# Fitting an antibody to a mixed surface on a DUF4258 protein

How does an antibody cover oily side chains when charged ones lie right beside them? Burying hydrocarbon is generally favourable, while stripping water from a charge is costly unless a partner is waiting. That was the problem on this DUF4258 domain-containing protein from Bacteroidota, whose helices and loops mixed leucine, isoleucine and aromatic rings with lysine, arginine and glutamate.

Target sequence: MTFLKRLKFYGFGFGLGLMIVYALFGTRSCVTPNEQKMQELVFQQFQLSEKAKCKLICLRKNEQLLKIELRHFEVNYDVSDVHKKPCGEYFIQPKKEFTSSYNYKLVMRDCDTITRIDDISITSSTTCTCQ

Starting antibody Fv: VH: QVQLRESGPGLVKPSQTLSLTCTVSGDSTTDQITTSNWIRQRPGRGLEWIGYILDGGVTRYNPSLRSRIAISLETAKNQLSLRLSSVSAADTAIYYCARLSIYITPDDVLRADAFWGQGTLVTVSS VL: DIQMTQSPSSLSASVGDRVTITCRASHNAGFLLNWYQQKPGKAPKLLIYAISNRQSGVPSRFSGSGSRTDFTLTISSLQPEDFAAYYCQQLQFSGETFGQGTRLEIK

A model of the two together, with the target as the first chain:
């Protein structure tokens, strides 16, 4: 087998390997780590504090609608404390392009199988009295 | 009653830009988040989402078509527009506009509004 | 993007039959999954929104269920007017993917 034939075999194997990797990762979509974390938080069971429940009522929303709307939200890692005990603390805000569409932000705690919602901050001038 | 109607040329030549408008009529004064969508159906094929625009101008596009899509909304005229550049025969389809919203009632009940146009056939042919 | 696979691609059934159409997602499709009915030459009509909520004016024989990756549309007693194509759509994630459709034919 000539040197050129060996090079063709190695090139074919490398090209096939690249195609397999591309098929695996290329079809997995372009889910960013931020989007992956948002999915983890949203797919867990929610436990809302009494303050968060009150804030949702002021917003004219409920848990079902919240889970749907959070598809347009992201984690703000600059202010999150992911190592906070007993559960990591995540500040959730509208993605940059949706900041004019949504008037609230959230404080979530990732408690493994449960997402606690400690607070919802309403960014409009809506009057809402919650403790 | 919200009504939608698509309009535009029925025939477009390859490599040109397909341009459609959707006229929205009726009362749509809700303050709930509403997406204005373009959806198409190629011959013998299923439904394909093209993209949407929110009333504030934010757009989201089907990743497979994103480089060729421009969606805009002129709220003063209640006109939703689609431009699809560099068309080929594969872009021959019935094109639909749709306005979708999801919200809760005062009774804490999840509701959806869904209004579709009747669709318009666009053929890409030399 | 999440791929949505419907099964069956087509089926024939008799009036009065119970029909089940399934939609399987490649990844957890979340909470905003809709079902549409499309009759020949007509625009799609929303039947079910957010997995299991029946749209106003939709007969009670239509129901939706499921979670995560597996979703079903059920017609409990098929009627002649139910001859149509049916589509699922996930709207939770980018790409807002439709299933390929199921064509239901009445015997």
């Amino acid at each position: 087998m000539t040197f050129l034939k060996r090079l063709k075999f190695y090139g074919f194997g490398f090209g096939l390997g690249l195609m397999i990797v591309y098929a695996l990762f290329g079809t997995r979509s372009c889910v960013t780590p931020n989007e992956q974390k948002m999915q983890e938080l949203v797919f867990q069971q929610f436990q809302l504090s009494e303050k968060a429940k009150c804030k949702l009522i002021c917003l004219r929303k409920n848990e079902q609608l919240l889970k749907i709307e959070l598809r347009h939200f992201e984690v703000n890692y600059d202010v999150s404390d992911v190592h906070k005990k007993p559960c990591g603390e995540y500040f959730i805000q509208p993605k940059k392009e949706f900041t004019s569409s949504y008037n609230y932000k959230l404080v979530m705690r990732d408690c493994d199988t449960i997402t606690r919602i400690d607070d919802i901050s309403i960014t409009s001038s809506t009057t809402c009295t919650c403790q | 009653q919200v009504q939608l109607r698509e309009s535009g040329p029925g025939l477009v030549k390859p490599s040109q830009t397909l341009s459609l408008t959707c006229t929205v009529s009726g009362d749509s004064t809700t303050d709930q988040i509403t997406t204005s969508n373009w959806i198409r159906q190629r011959p013998g094929r299923g439904l394909e989402w093209i993209g949407y625009i929110l009333d504030g101008g934010v757009t989201r596009y089907n990743p497979s078509l994103r480089s060729r899509i421009a969606i805009s909304l002129e709220t003063a005229k209640n006109q939703l527009s689609l431009r699809l550049s560099s068309v080929s025969a594969a872009d021959t389809a019935i094109y639909y506009c749709a306005r979708l919203s999801i919200y809760i009632t005062p009774d804490d009940v999840l509701r959806a509004d869904a209004f579709w146009g009747q669709g318009t056939l666009v053929t890409v042919s030399s | 993007d999440i791929q949505m696979t419907q099964s069956p691609s087509s089926l024939s059934a008799s009036v009065g039959d119970r029909v089940t159409i399934t939609c399987r997602a490649s990844h957890n499709a979340g909470f905003l999954l809709n079902w549409y009915q499309q009759k020949p030459g007509k625009a799609p009509k929303l039947l079910i929104y957010a997995i299991s909520n029946r749209q106003s004016g939709v007969p009670s024989r239509f129901s939706g269920s499921g979670s995560r990756t597996d979703f079903t549309l059920t017609i409990s007693s098929l009627q002649p007017e139910d001859f149509a194509a049916y589509y699922c759509q996930q709207l939770q994630f980018s790409g807002e993917t439709f299933g390929q459709g199921t064509r239901l034919e009445i015997k």

All structures and binding changes here came from a model's predictions, and none was measured. The prefixes H: and L: mark the antibody's heavy and light chains, and target residues carry no prefix. Numbering runs sequentially along each chain. Each trial was built on, and compared with, the best design so far, called the baseline.

## Trial 1: H:I104F and L:A50V

Introducing H:I104F and L:A50V gave a large decline in predicted binding. In CDR-H3, the isoleucine had rested against R60, K61, N62 and L65. Phenylalanine lost L65, as did H:L110, and H:D108 lost its hydrogen bond to N62. The ring may have crowded the loop, although the new CDR-L2 valine, which packed against I68, could also have contributed.

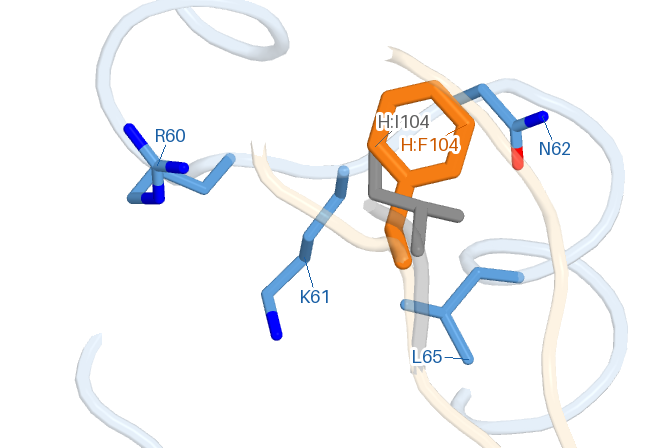
H:I104F beside R60, K61, N62 and L65, with the old side chain gray, the new one orange and target residues blue. In every panel, a dashed line is a polar contact in that particular model; only those that persist from model to model count as bonds in the text.

## Trial 2: H:I102L and H:L110Y

As a result of H:I102L and H:L110Y, much of the computed affinity was lost. The original CDR-H3 residues had covered I68 and L65 respectively, a nonpolar patch on a helix. The variant could not be placed reliably, so a poor fit of the reshaped side chains was only a possible explanation.

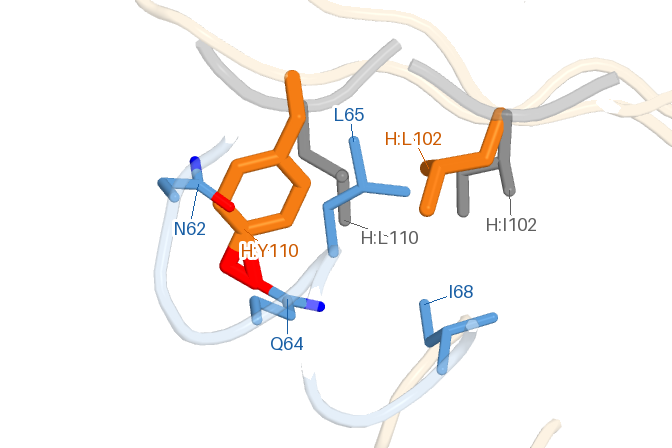
H:L110Y and H:I102L with N62, Q64, L65 and I68.

## Trial 3: L:F31Y and L:A50R

With L:F31Y and L:A50R, the modelled interaction was strongly disfavoured. L:F31 in CDR-L1 had nestled against V42, F43 and K67, while L:A50 grazed I68. Both edits added polar groups near hydrophobic surface, a plausible cost, but no dependable structure emerged to check this.

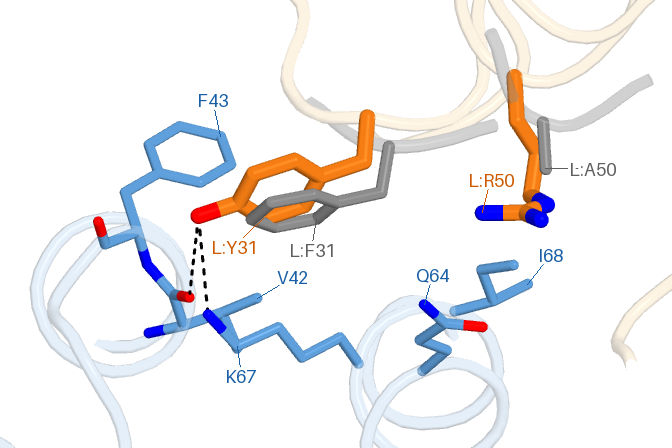
L:F31Y and L:A50R with V42, F43, Q64, K67 and I68.

## Trial 4: H:Y52D and L:N28V

According to the model, H:Y52D with L:N28V likely weakened binding severely. The CDR-H2 tyrosine had hydrogen-bonded to H72, and the CDR-L1 asparagine had lain against F43. Replacing a large ring with a short, charged side chain may have been disruptive, but the variant's position was too uncertain to tell.

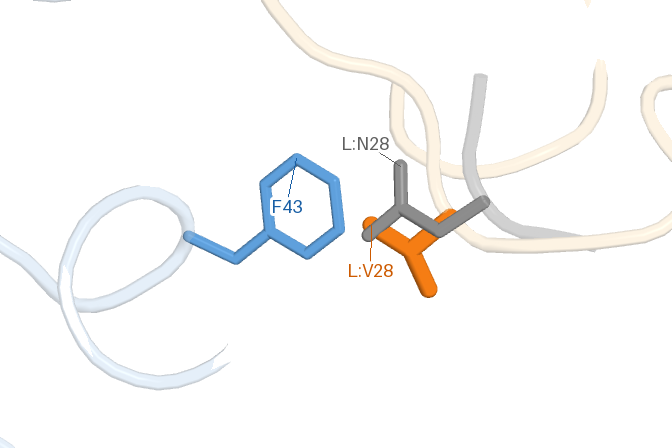
L:N28V near F43, with the variant laid onto the baseline's pose.

## Trial 5: H:I33G and H:L54F

Making H:I33G and H:L54F produced essentially no shift in predicted binding. Glycine removed the CDR-H1 side chain that had touched S101 and Y102. In CDR-H2, leucine had reached only F98, whereas phenylalanine also met H72 and Y102. Elsewhere, H:I102 left I68. Gains and losses may have cancelled, and the starting design remained the baseline.

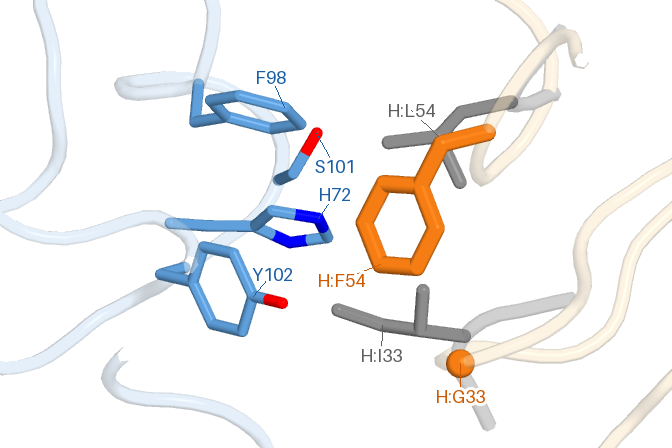
H:L54F and H:I33G with H72, F98, S101 and Y102.

## Trial 6: H:V58F and H:Y103M

After H:V58F and H:Y103M, computed affinity was about the same. The CDR-H2 valine had touched E97 and F98, but phenylalanine kept only E97. In CDR-H3, methionine skimmed L65 as tyrosine had. H:Y52 lost its hydrogen bond to H72, while L:S94 gained bonds to E35 and Q39, perhaps compensating. Neither edit was kept.

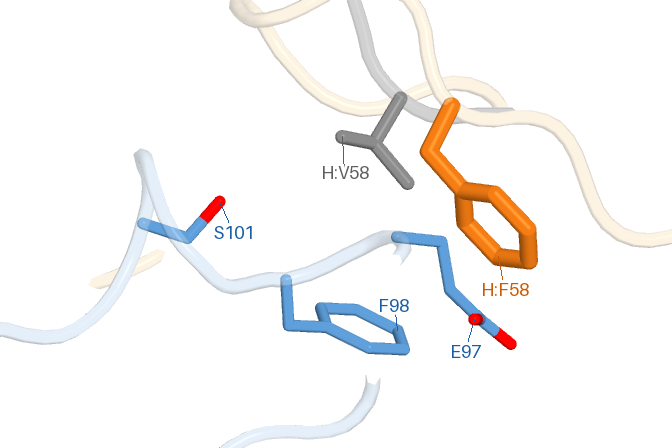
H:V58F with E97, F98 and S101.

## Trial 7: H:I33G and H:I102Y

Under H:I33G and H:I102Y, the predicted interaction was largely unaffected. Glycine gave up the packing on the target's S101 and Y102, and the new tyrosine only brushed L65 and I68. However, H:Q32 now lay against target Y102 and hydrogen-bonded to K61 and N103, possibly making up the difference. The baseline stayed.

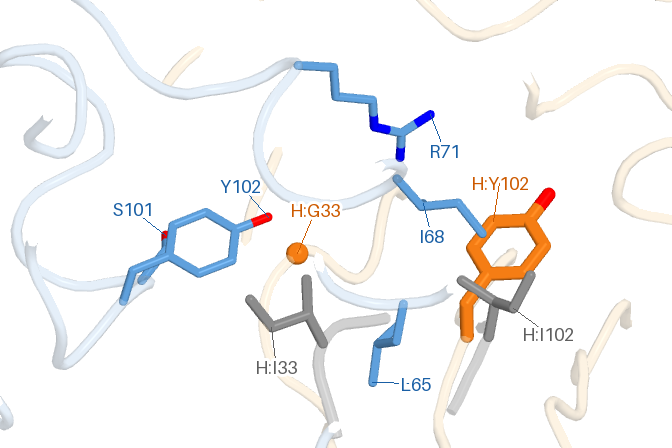
H:I33G and H:I102Y with target residues L65, I68, R71, S101 and Y102.

## Trial 8: H:L54F and L:N28T

By the model's account, H:L54F with L:N28T likely enhanced binding, and this variant became the baseline. Phenylalanine extended leucine's contact with F98 to H72, S101 and Y102, plausibly suiting that aromatic cluster. Threonine stayed against F43, now joined by framework residue L:R68. H:R60 was no longer near the like-charged K95, though H:Y52 lost its bond to H72.

Unlike in trial 5, the ring came with H:I33 intact. That may have mattered, but neither edit was tested alone.

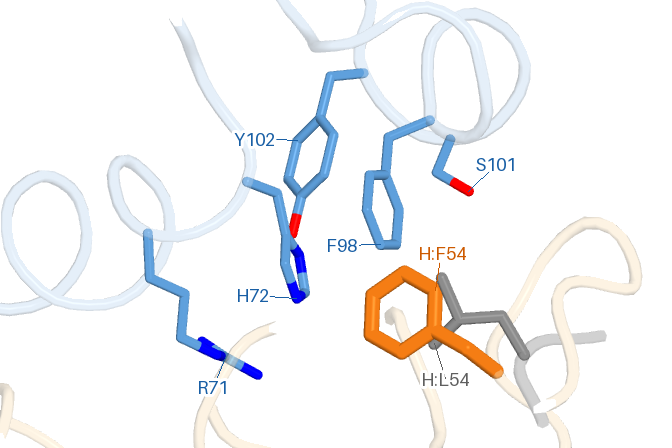
H:L54F with R71, H72, F98, S101 and Y102.

## Trial 9: H:G56F and L:F93E

Introducing H:G56F and L:F93E brought a steep decline in predicted binding. The CDR-H2 glycine had sat at the edge of S100 and S101, and L:F93 in CDR-L3 had leaned on E35. No trustworthy arrangement was found for the variant. A ring may have lacked room where glycine fitted, or glutamate may have repelled E35.

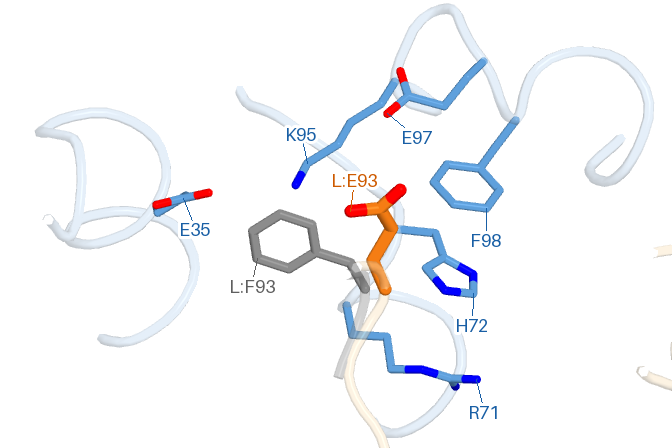
L:F93E laid onto the baseline's pose, with E35, R71, H72, K95, E97 and F98.

## Trial 10: H:R60K and H:I104V

As a result of H:R60K and H:I104V, computed affinity was gained, and both edits joined the baseline. The CDR-H2 arginine had formed a salt bridge with E97, which lysine scarcely reached. Valine kept K61, N62 and L65 but released the target's R60. These losses did not explain the gain, although a preference for compactness at H:104 would also fit trial 1.

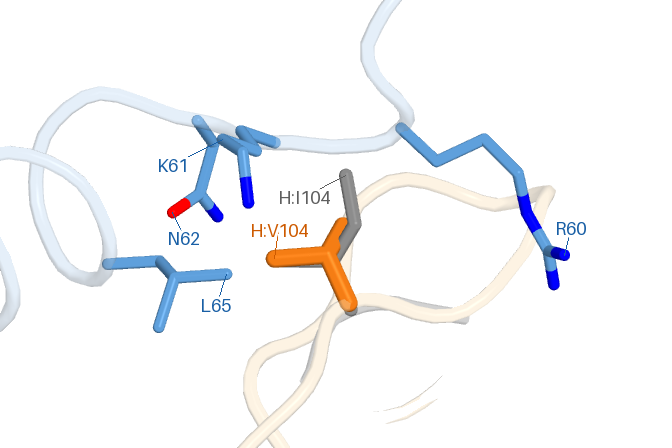
H:I104V with target residues R60, K61, N62 and L65.

## Trial 11: L:A29I and L:S94D

With L:A29I and L:S94D, the modelled interaction was heavily disfavoured. Position L:29 only grazed F43 before and after, and L:94 had no consistent partner in either form. Elsewhere some contacts appeared, but L:F31 lost V42 and L:D1 lost its backbone hydrogen bond to S29. The damage may have been indirect, through altered loop shape.

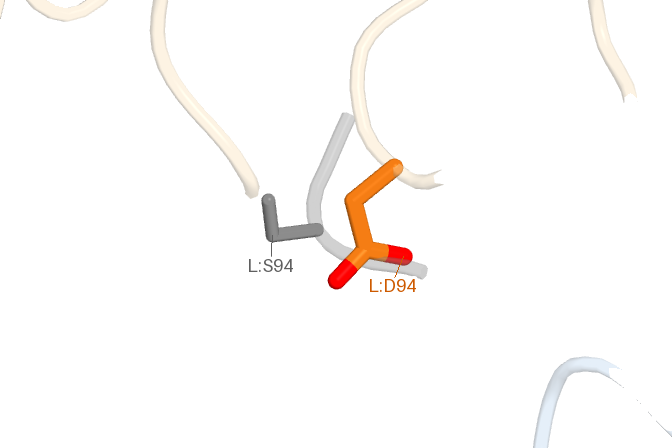
L:S94D, with no target residue close enough to draw.

## Trial 12: H:Y103M and L:F31M

The model indicated that H:Y103M with L:F31M likely diminished binding greatly. Methionine at L:31 kept K67 but lost V42 and F43, while H:103 lost its faint touch on L65. H:Y103M had appeared in the neutral trial 6, so suspicion fell on the missing L:31 ring, whose flat face a flexible chain would mimic poorly. The different backgrounds left that unproven.

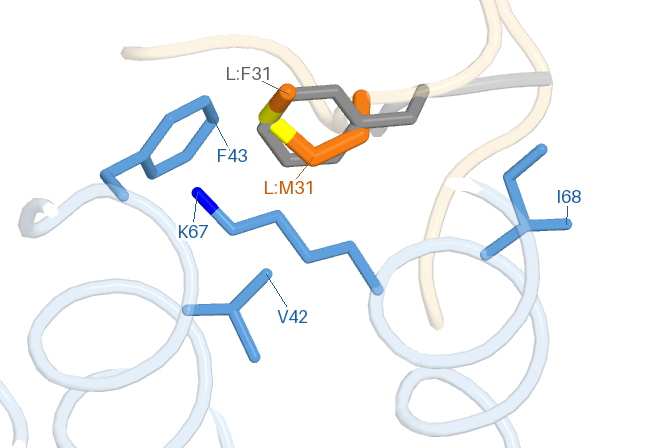
L:F31M with V42, F43, K67 and I68.

## Trial 13: H:V58L and H:K60Q

Making H:V58L and H:K60Q led to a sharp drop in predicted binding. Valine had packed against E97 and F98, with lysine at the fringe of E97. Removing positive charge near that glutamate may have hurt, but the new contacts could not be established. Size alone seemed a weak explanation, since trial 6 had tolerated phenylalanine at H:58.

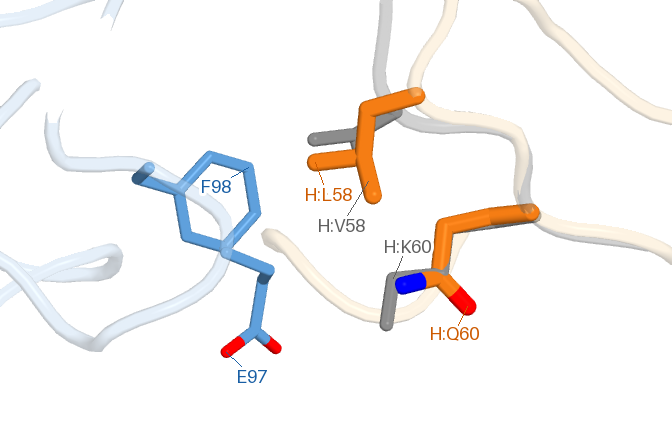
H:V58L and H:K60Q laid onto the baseline's pose, beside E97 and F98.

## Trial 14: H:Y103R and H:L110I

Following H:Y103R and H:L110I, a great deal of computed affinity was lost. Isoleucine retained leucine's contacts with Q64 and L65, arginine found no lasting partner, and H:I33 moved from Y102 to L65. The contacts offered no clear cause, though extra positive charge may have been unwelcome on a loop facing the target's R60 and K61.

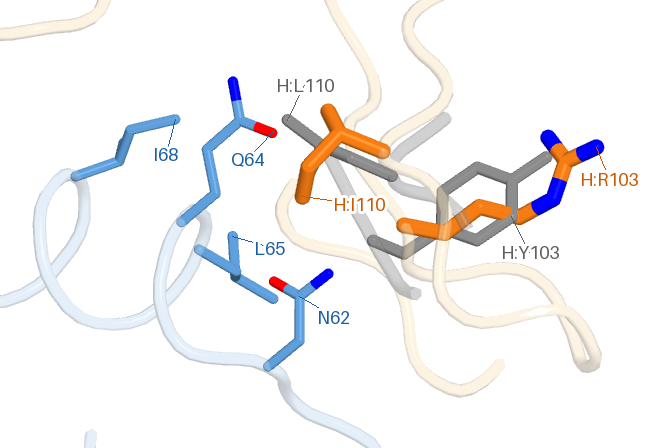
H:L110I and H:Y103R with N62, Q64, L65 and I68.

## The final design

The best design was the baseline from trial 10, carrying H:L54F, H:R60K, H:I104V and L:N28T. Its predicted binding was far better than the start's, and its interface was modelled with confidence.

Final sequence: VH: QVQLRESGPGLVKPSQTLSLTCTVSGDSTTDQITTSNWIRQRPGRGLEWIGYIFDGGVTKYNPSLRSRIAISLETAKNQLSLRLSSVSAADTAIYYCARLSIYVTPDDVLRADAFWGQGTLVTVSS VL: DIQMTQSPSSLSASVGDRVTITCRASHTAGFLLNWYQQKPGKAPKLLIYAISNRQSGVPSRFSGSGSRTDFTLTISSLQPEDFAAYYCQQLQFSGETFGQGTRLEIK

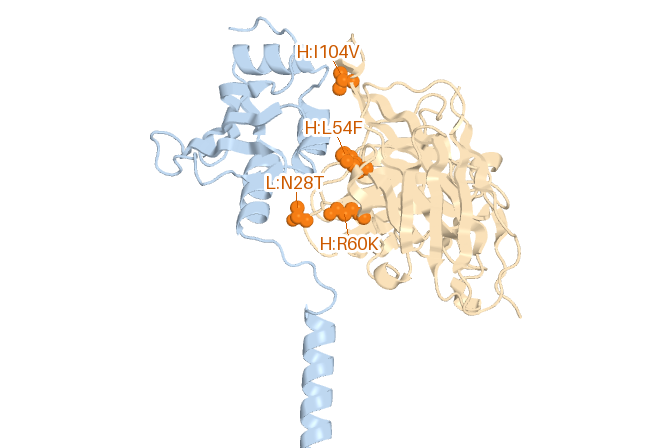
The final complex, with the target pale blue, the antibody pale orange and side chains that differ from the start as orange spheres.

## What this target wanted

The predictions favoured aromatic rings on two patches: H:F54 against H72, F98 and Y102, and L:F31 against V42, F43 and K67. H:I33 and H:V58 flanked the first, and L:T28 joined the second. Around L65 and I68, they favoured aliphatic side chains, namely H:I102, a compact H:V104, H:L110 and L:L32.

Aspartates supplied polar links, with H:D31 forming a salt bridge to target R60, and H:D55 and H:D108 hydrogen-bonding to S101 and N62 respectively. None of these was edited, so their importance went untested.

Because edits came in pairs, the warnings were tentative. The predictions argued against large rings at H:104 or H:110, replacing L:F31, and adding charge at H:52, H:103, L:50, L:93 or L:94. Overall, they favoured hydrophobic side chains matched in shape to each patch, with charges placed where the target offered a partner.